Mutating a nanobody against an EAL domain-containing protein from Aeromonas veronii

Target sequence: MSVNNPCHCMDINSLKSMRYRDIYSSLTSYEIKFEKIVSWHNDILGYEILLDFDHARKNGEGLLAEYKKGMLDSSATEYTLSQLVRVGGMGFNPKRFFVNIERNHLCNSLLLRKAALVSKELFLNDIELVLEITERNPCGKCIKMLNGLRFLKDSGVSLAVDDYDIYNGDFRTPEVLAGVYDYIKIEMPMNEHERRCFNAFSLQFAQERQKIILERVEYLDDVKALVRPFGLQGYFNRQ

Starting nanobody sequence: QVQLVESGGGLVQPGRSLRLSCAASGYTFIIKFLAWYRQAPGKQRELVASIAVDGTTKYADSVKGRFTISRDNGKNTVYLQMNSLKPEDTAVYYCNVRFTDYWGQGTQVTVSS

Folding the sequences together gives this model.
């Protein structure tokens, strides 16, 4: 079962139609929201920082399009990182911030250097920056992307693999097996087969070498049949 | 199985030095964040120093200028050089992988005349 997608790694410096100055100088202010990640015992483990697409949607198709564009051209990631620099001095300890980055932005050296600087600032304030690398725009073989991953690891930036598909297979599996990611985010299993798959995978990682976060949990009772993950995220506390 | 093993503790006179070591085993990768904590009798465990894989360090105010944290990335080993020791430094010192529940068993440091 092979999903053969060619590498779509973008070198931002080679994209003449998207001038560097225009992208940087046109950064849009975004409404962001914080989504809790909690332990089995409901202790706060951190927050995922998300664009507030509900806000964008309520304010018209133009704003929604700008939010989607910001994800594609990295301005959403850059804006989010810039906001987190201020949080370290605010007198509470969120423990971890999870920030999304598109996989095809891993060859953008300016963006990655900014992430490393933010990671250092947060570390000095006892906060772990975690970059969640999305499954969108798969690129498995571009050397610049691989160098980007190595740069982040060497700079002390923690990594999460987003939406890791243990049920059907995932092109990022060699990276997971090599220990590239500190966190593995997996969606809540939907049937008995998927629950068995999740439990088998979780027992392989029970020693917490790579920490599993279960996503899109609607009801805590449904989690009781599963091997205990490191963290839980989802709709279960939205009341 | 991941294990953290501290060594180098002991009984010393005030003003002397000690060097603590902590070796991590069971890892096949470079650990991003390593730390030393300490706990004196009847007190809460407190951060003494931490170090990131890129060499960035942080120190508790009470040890700044006297203690130096360092690491050997190839060995996943962290060190704490403790100079000008004071009786207030008496505690069990614990090695920790920051942002995790992985802790060593601790090594006793006693500073007494």
């Amino acid at each position: 079962m092979s999903v053969n997608n060619p590498c779509h790694c973008m070198d931002i410096n080679s994209l003449k139609s998207m001038r560097y100055r225009d992208i940087y100088s046109s950064l849009t202010s975004y409404e962001i929201k914080f989504e809790k990640i909690v332990s089995w015992h409901n202790d706060i483990l951190g927050y995922e920082i998300l664009l507030d697409f509900d806000h964008a949607r309520k304010n018209g198709e133009g704003l929604l399009a700008e939010y989607k564009k910001g994800m594609l051209d990295s301005s959403a990631t850059e804006y989010t990182l810039s906001q987190l620099v201020r949080v370290g001095g605010m007198g509470f300890n969120p423990k971890r911030f999870f920030v999304n980055i598109e996989r095809n932005h891993l060859c953008n050296s300016l963006l990655l250097r900014k992430a490393a600087l933010v990671s250092k600032e947060l570390f000095l304030n006892d906060i772990e920056l975690v970059l969640e690398i999305t499954e969108r725009n798969p690129c498995g073989k571009c050397i610049k992307m691989l160098n980007g991953l190595r740069f982040l690891k060497d700079s002390g930036v923690s990594l999460a693999v987003d939406d890791y598909d243990i049920y059907n297979g995932d092109f990022r599996t060699p990276e997971v097996l090599a220990g590239v990611y500190d966190y593995i985010k997996i969606e809540m299993p939907m049937n008995e087969h998927e629950r068995r798959c999740f439990n088998a995978f979780s027992l392989q990682f029970a020693q917490e070498r790579q920490k599993i976060i279960l996503e899109r949990v609607e009801y805590l009772d449904d989690v009781k049949a599963l091997v205990r993950p490191f963290g839980l995220q989802g709709y279960f506390n939205r009341q | 199985q991941v294990q953290l093993v501290e060594s180098g503790g002991g009984l010393v006179q005030p003003g002397r030095s000690l060097r603590l070591s902590c070796a991590a085993s069971g890892y096949t990768f470079i650990i991003k964040f390593l730390a030393w904590y300490r706990q004196a009798p009847g007190k809460q465990r407190e951060l003494v120093a931490s170090i990131a894989v890129d060499g960035t360090t942080k120190y508790a105010d009470s040890v700044k200028g006297r203690f130096t944290i360092s690491r050997d990335n190839g060995k996943n080993t962290v060190y704490l050089q403790m100079n000008s020791l004071k009786p207030e430094d008496t505690a069990v010192y614990y090695c920790n992988v920051r942002f995790t529940d992985y802790w060593g068993q601790g090594t006793q440091v006693t500073v007494s005349s």

The site on this EAL domain-containing protein combined a hydrophobic patch, F123 and L124, with the nearby acidic residues D126 and E128. It extended across the segment from K153 to S158 to loops bearing G179, D182 and R209. Every structure and binding outcome described here was computed, and none was measured. Numbering is sequential along each chain and follows no antibody scheme.

In the starting model, binder residues F33, A52 and T56 gathered around target F123, while binder K58 and R98 formed salt bridges with target D126. Binder F99 lay along target D126 to E128, and binder K32 reached target K153, V157, S158 and D182. Each variant was built on the best design so far and compared with it.

The first variant carried F29Y in CDR1, where the phenylalanine had only grazed target R209. Predicted affinity for the target improved, and the mutation was kept. The tyrosine made no lasting contact, and binder K32 stopped packing against target D182, so the contacts did not explain the gain.

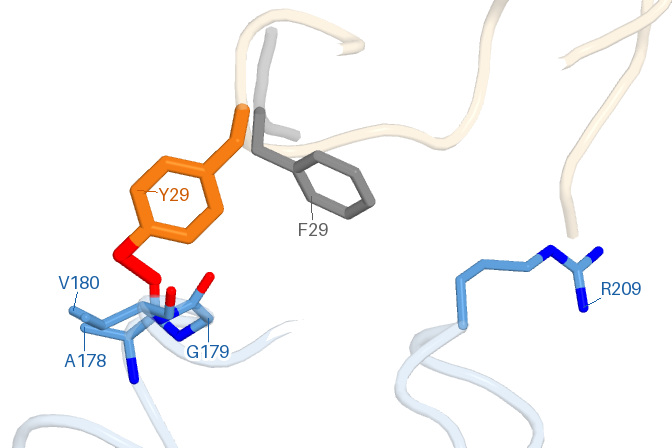
F29Y, with the old side chain in gray, the new one in orange, and target A178, G179, V180 and R209 in blue. In every panel, a dashed line is a polar contact in that particular model; the text follows the consensus of the predictions, so the two can differ.

Y29N was then paired with Y102F in CDR3. Neither tyrosine held a steady contact in the best design so far. Binding was evaluated for the pair, which was predicted to help, and both mutations were carried forward. N29 formed a hydrogen bond to the backbone of target G179, binder Y27 settled against target R209, and F102 found no regular partner. The short amide may have suited the exposed loop backbone, although the effects of the two mutations could not be separated.

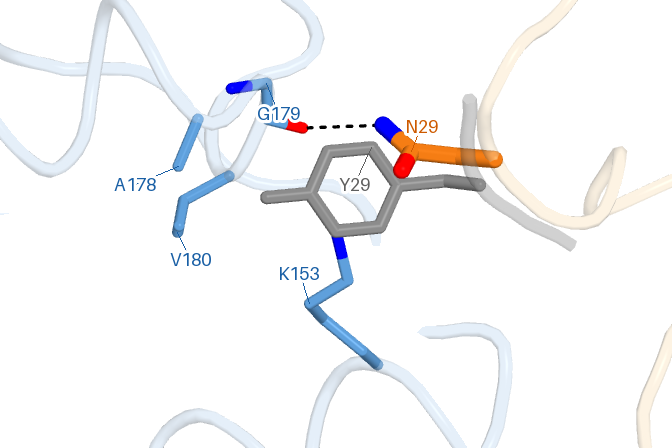
Y29N beside target K153, A178, G179 and V180.

The next variant combined G26N, T56N and F99W. The backbone of G26 had hydrogen-bonded to target R209, T56 had touched target K120, F123 and L124, and F99 had rested on target D126, I127 and E128. With these mutations, the binder was expected to bind far worse, and they were dropped. N26 lost the bond to R209, and N56 gave up L124 while bonding to the K120 backbone. W99 retained the old contacts and added F123. The losses at positions 26 and 56, or the bulk of tryptophan, might have outweighed the gains.

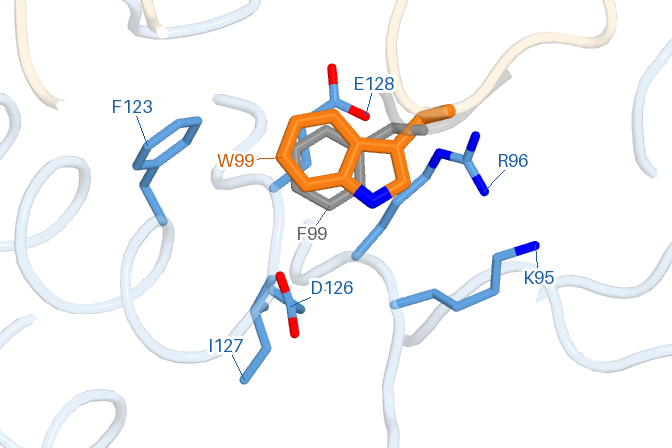
F99W among target R96, F123, D126, I127 and E128.

N29L, I31V and V53P were tried together. N29 had bonded to target G179, I31 had no steady partner, and V53 had brushed target K153 to G156. When introduced into this binder, the mutations greatly impaired predicted binding and were discarded. The variant could not be placed reliably on the target, so its contacts were unknown. Leucine cannot make the side-chain hydrogen bond of asparagine, and proline may have distorted CDR2.

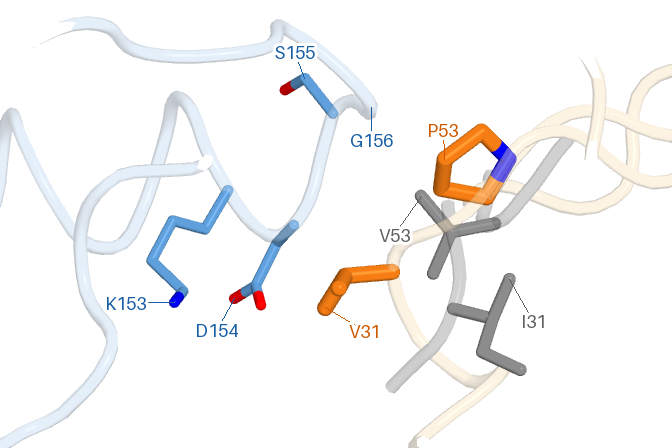
V53P and I31V, laid onto the earlier design's pose, near target K153 to G156.

F33Y added a hydroxyl to a CDR1 ring that had packed against target F123 and E128. It seemed from the prediction that this left affinity lower, so phenylalanine stayed. Y33 kept F123 and hydrogen-bonded to the backbone of target G156, but no longer touched E128. The new bond perhaps failed to repay the cost of stripping water from the hydroxyl or shifting the ring.

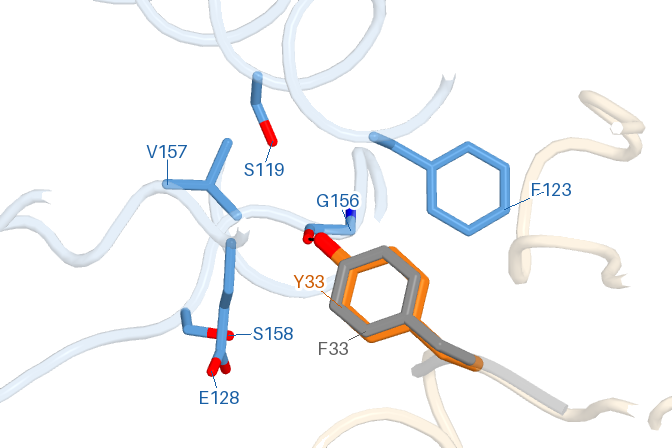
F33Y with target F123, E128 and G156.

A52S, V53P and R98M altered an alanine resting on target F123, the valine near target K153 to G156, and the arginine paired with target D126. Once these were made, the binder was predicted to grip far more loosely than the best design so far, which was retained. No dependable model of the complex emerged. Methionine could not preserve the salt bridge, a plausible cause, though the proline or a polar serine beside F123 could also have contributed.

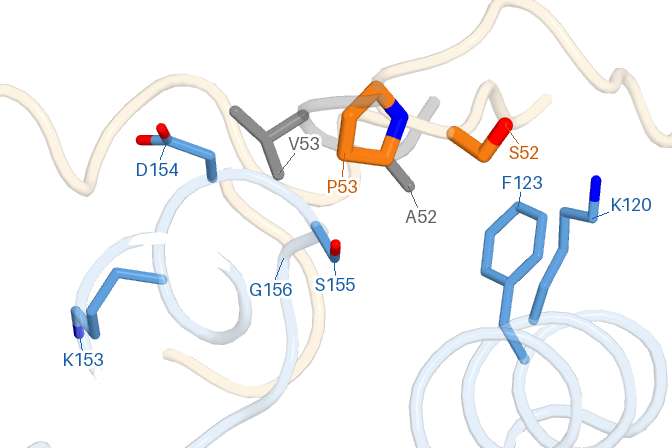
V53P and A52S near target K120, F123 and K153 to G156.

Another variant joined N29L to I51L and T57R in CDR2. N29 had bonded to target G179, whereas I51 and T57 had only skimmed target F123 and L124, respectively. Computed affinity was greatly reduced, and the variant was set aside. L29 leaned on target R209 instead of bonding to G179, L51 and R57 remained marginal, and binder K32 lost its packing with target V157. The missing hydrogen bond may have mattered, but N29L was not tested alone.

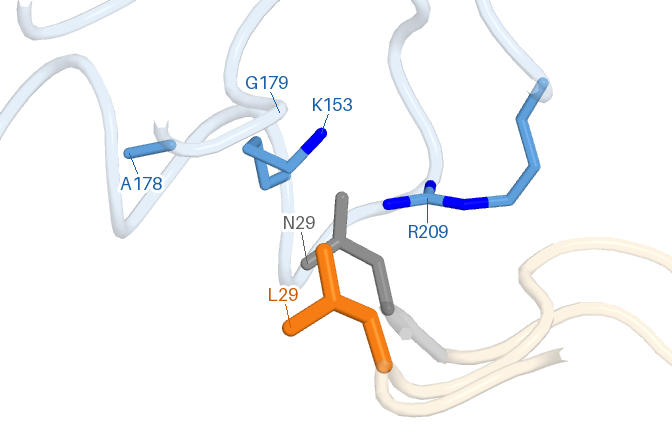
N29L beside target K153, A178, G179 and R209.

F99V shortened the CDR3 residue that had lain across target D126, I127 and E128 while its backbone bonded to target R96. Binding was evaluated for this mutation, which hurt it severely in the prediction, and F99 was kept. The binder's position became uncertain. A small, branched valine probably could not cover the surface occupied by the flat aromatic ring.

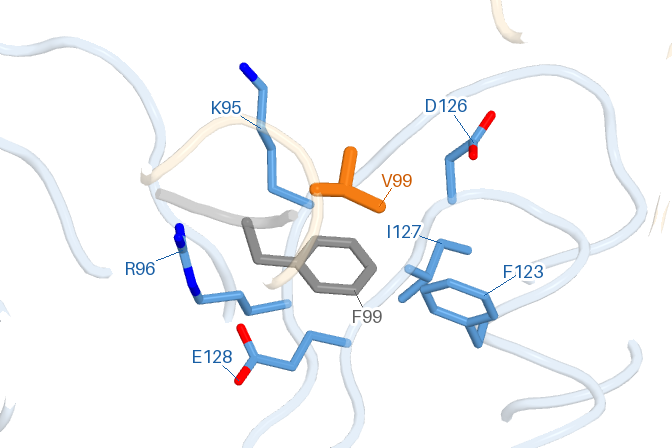
F99V among target R96, D126, I127 and E128.

R98A removed the neighboring side chain, which had formed a salt bridge with target D126. With this mutation alone, the binder was expected to bind far worse, so arginine remained. No trustworthy pose was found. The result suggested that the charge pair was an anchor, and that binder K58 could not make up for its loss.

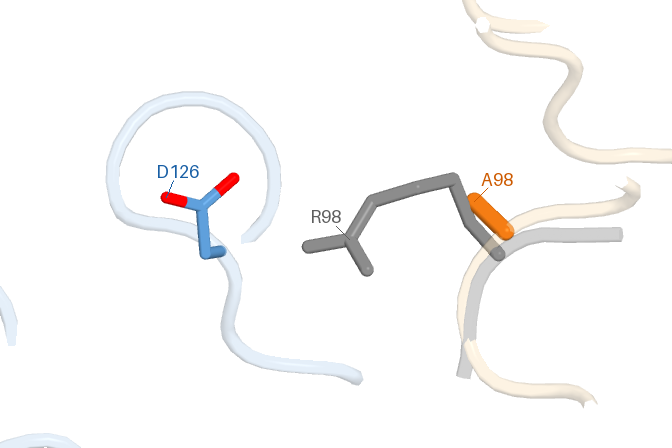
R98A opposite target D126.

Y27Q replaced a CDR1 ring that had rested against target R209. When introduced into this binder, it had essentially no effect on predicted binding and was not adopted. Glutamine made only glancing contact with R209, implying that the tyrosine's packing there contributed little.

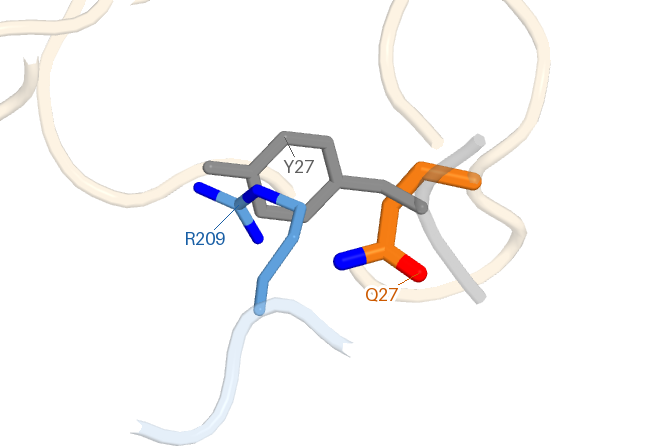
Y27Q next to target R209.

N29F and F33Y were combined, changing the residue bonded to target G179 and the ring that touched target F123 and E128. The pair appeared to leave predicted affinity much lower and was rejected. The variant had no convincing placement on the target. Because F33Y alone had been less damaging, the loss of asparagine at position 29 probably added to the harm.

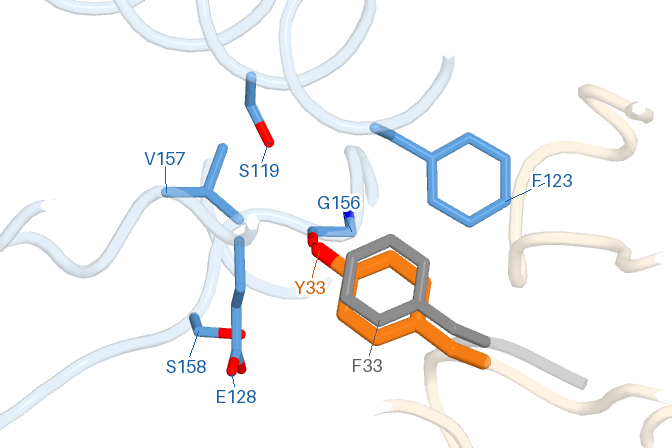
F33Y near target S119, F123, E128 and G156.

F33N was tested with D54E. F33 had contacted target F123 and E128, and D54 in CDR2 had contacted target S155. Once both were made, the modelled grip was looser than that of the best design so far, and neither was kept. N33 still touched F123 but lost E128, while E54 stayed against S155. As with tyrosine, a more polar residue at position 33 may have been a poorer fit, although D54E could have shared responsibility.

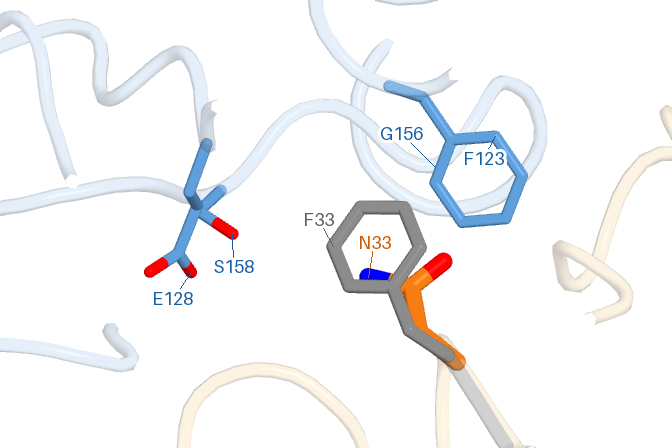
F33N with target F123, E128, G156 and S158.

D54Y put a large aromatic residue in place of the aspartate beside target S155. Predicted affinity fell sharply, and D54 was retained. Y54 touched target K120, S155 and G156, but binder N29 lost its bond to target G179, and binder K32 lost its packing with target V157 and S158. Accommodating the ring may have displaced CDR1, and removing a negative charge near target lysines may also have been costly.

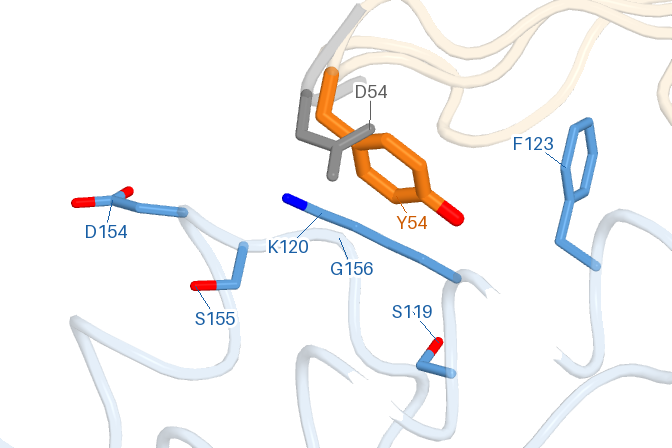
D54Y beside target K120, F123, S155 and G156.

V53I and R98N changed the valine at the fringe of target K153 to G156 and the arginine bridging to target D126. Binding was evaluated for the pair, which was predicted to hurt it greatly, and both were abandoned. The complex could not be modelled with confidence. Loss of the positive charge was the likelier cause, given the similar result with R98A alone.

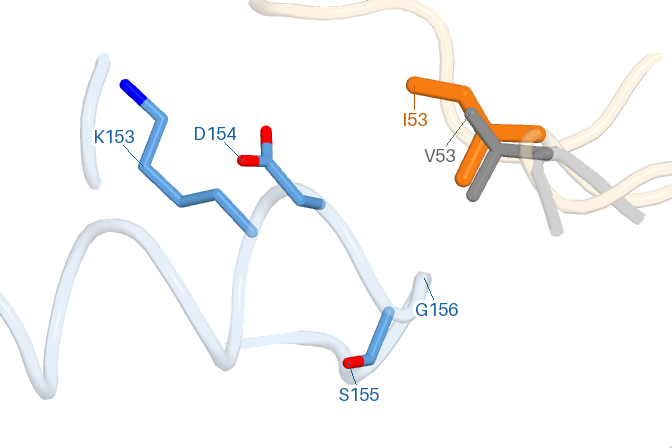
V53I near target K153, D154, S155 and G156.

Y27S, K32T and T57V were made together. Y27 had touched target R209, and T57 had grazed target L124. In the best design so far, K32 lay along target G156, V157 and S158 and formed a salt bridge with D182. With these mutations, the binder was expected to bind far worse, and none was retained. No reliable pose was available to show why. A short, branched threonine may have replaced the lysine poorly, but the other mutations could not be excluded.

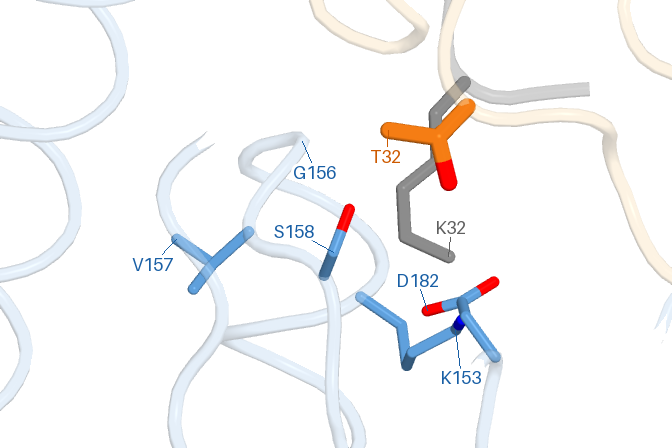
K32T among target K153, G156, V157, S158 and D182.

I30W, K32N and V53R were also made together. I30 had lacked a steady contact, K32 had engaged target G156 to S158 and D182, and V53 had brushed target K153 to G156. When introduced into this binder, the mutations improved predicted binding, and all were kept. W30 packed against target K153, G179 and V180. N32 hydrogen-bonded to target S158, and both N32 and R53 touched target G156. Binder T28 and F102 gained contact with target R209, while binder N29 lost its bond to G179 and binder F33 left E128. The broad tryptophan ring and new hydrogen bond plausibly offset these losses and that of the D182 salt bridge, though no single mutation could be credited.

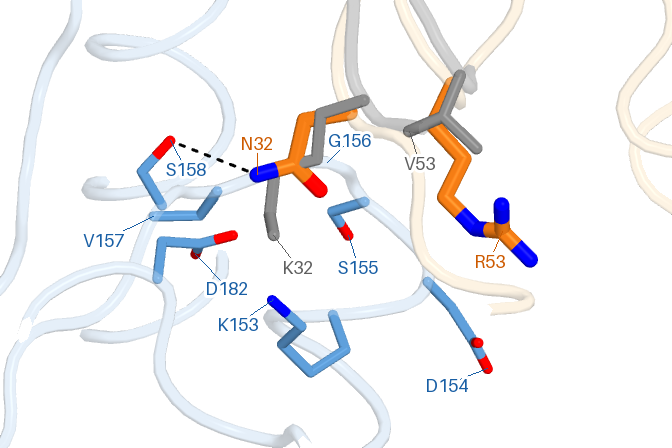
K32N and V53R beside target K153, G156, S158 and D182.

This variant was the best overall, differing from the start by F29N, I30W, K32N, V53R and Y102F. It was predicted to bind far better than the starting nanobody, with moderate confidence in the modelled interface.

Final sequence: QVQLVESGGGLVQPGRSLRLSCAASGYTNWINFLAWYRQAPGKQRELVASIARDGTTKYADSVKGRFTISRDNGKNTVYLQMNSLKPEDTAVYYCNVRFTDFWGQGTQVTVSS

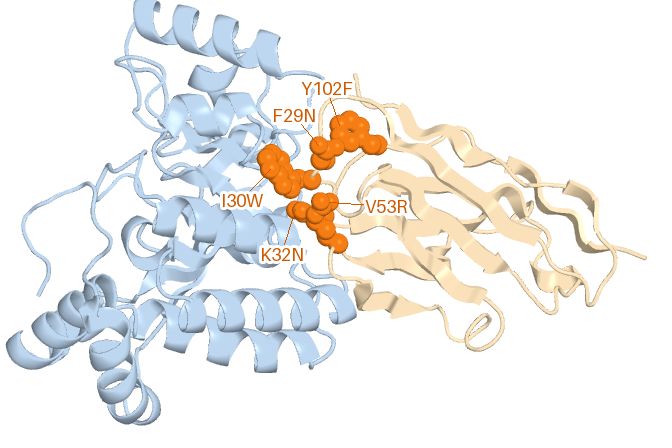
The final complex, with the target in pale blue, the binder in pale orange, and side chains that differ from the start as orange spheres.

For this target, the predictions most clearly favored a positive R98 opposite target D126, an aromatic F99 along target D126 to E128, and phenylalanine at binder position 33 against target F123. Binder A52, T56 and K58 completed that region, though none was tested alone. On the other side of the site, the predictions favored a combination of a large aromatic at position 30 against target K153, G179 and V180, an amide at 32 bonding to target S158, and arginine at 53. Asparagine was preferred at 29, although its hydrogen bond did not persist, while the ring at 27 appeared dispensable.

The predictions argued against neutralizing R98, shrinking F99, making position 33 more polar, or placing a bulky ring at 54. Proline at 53 was also suspect, but appeared only alongside other mutations. An added contact did not by itself predict tighter binding, since it could come at the expense of contacts elsewhere in the interface.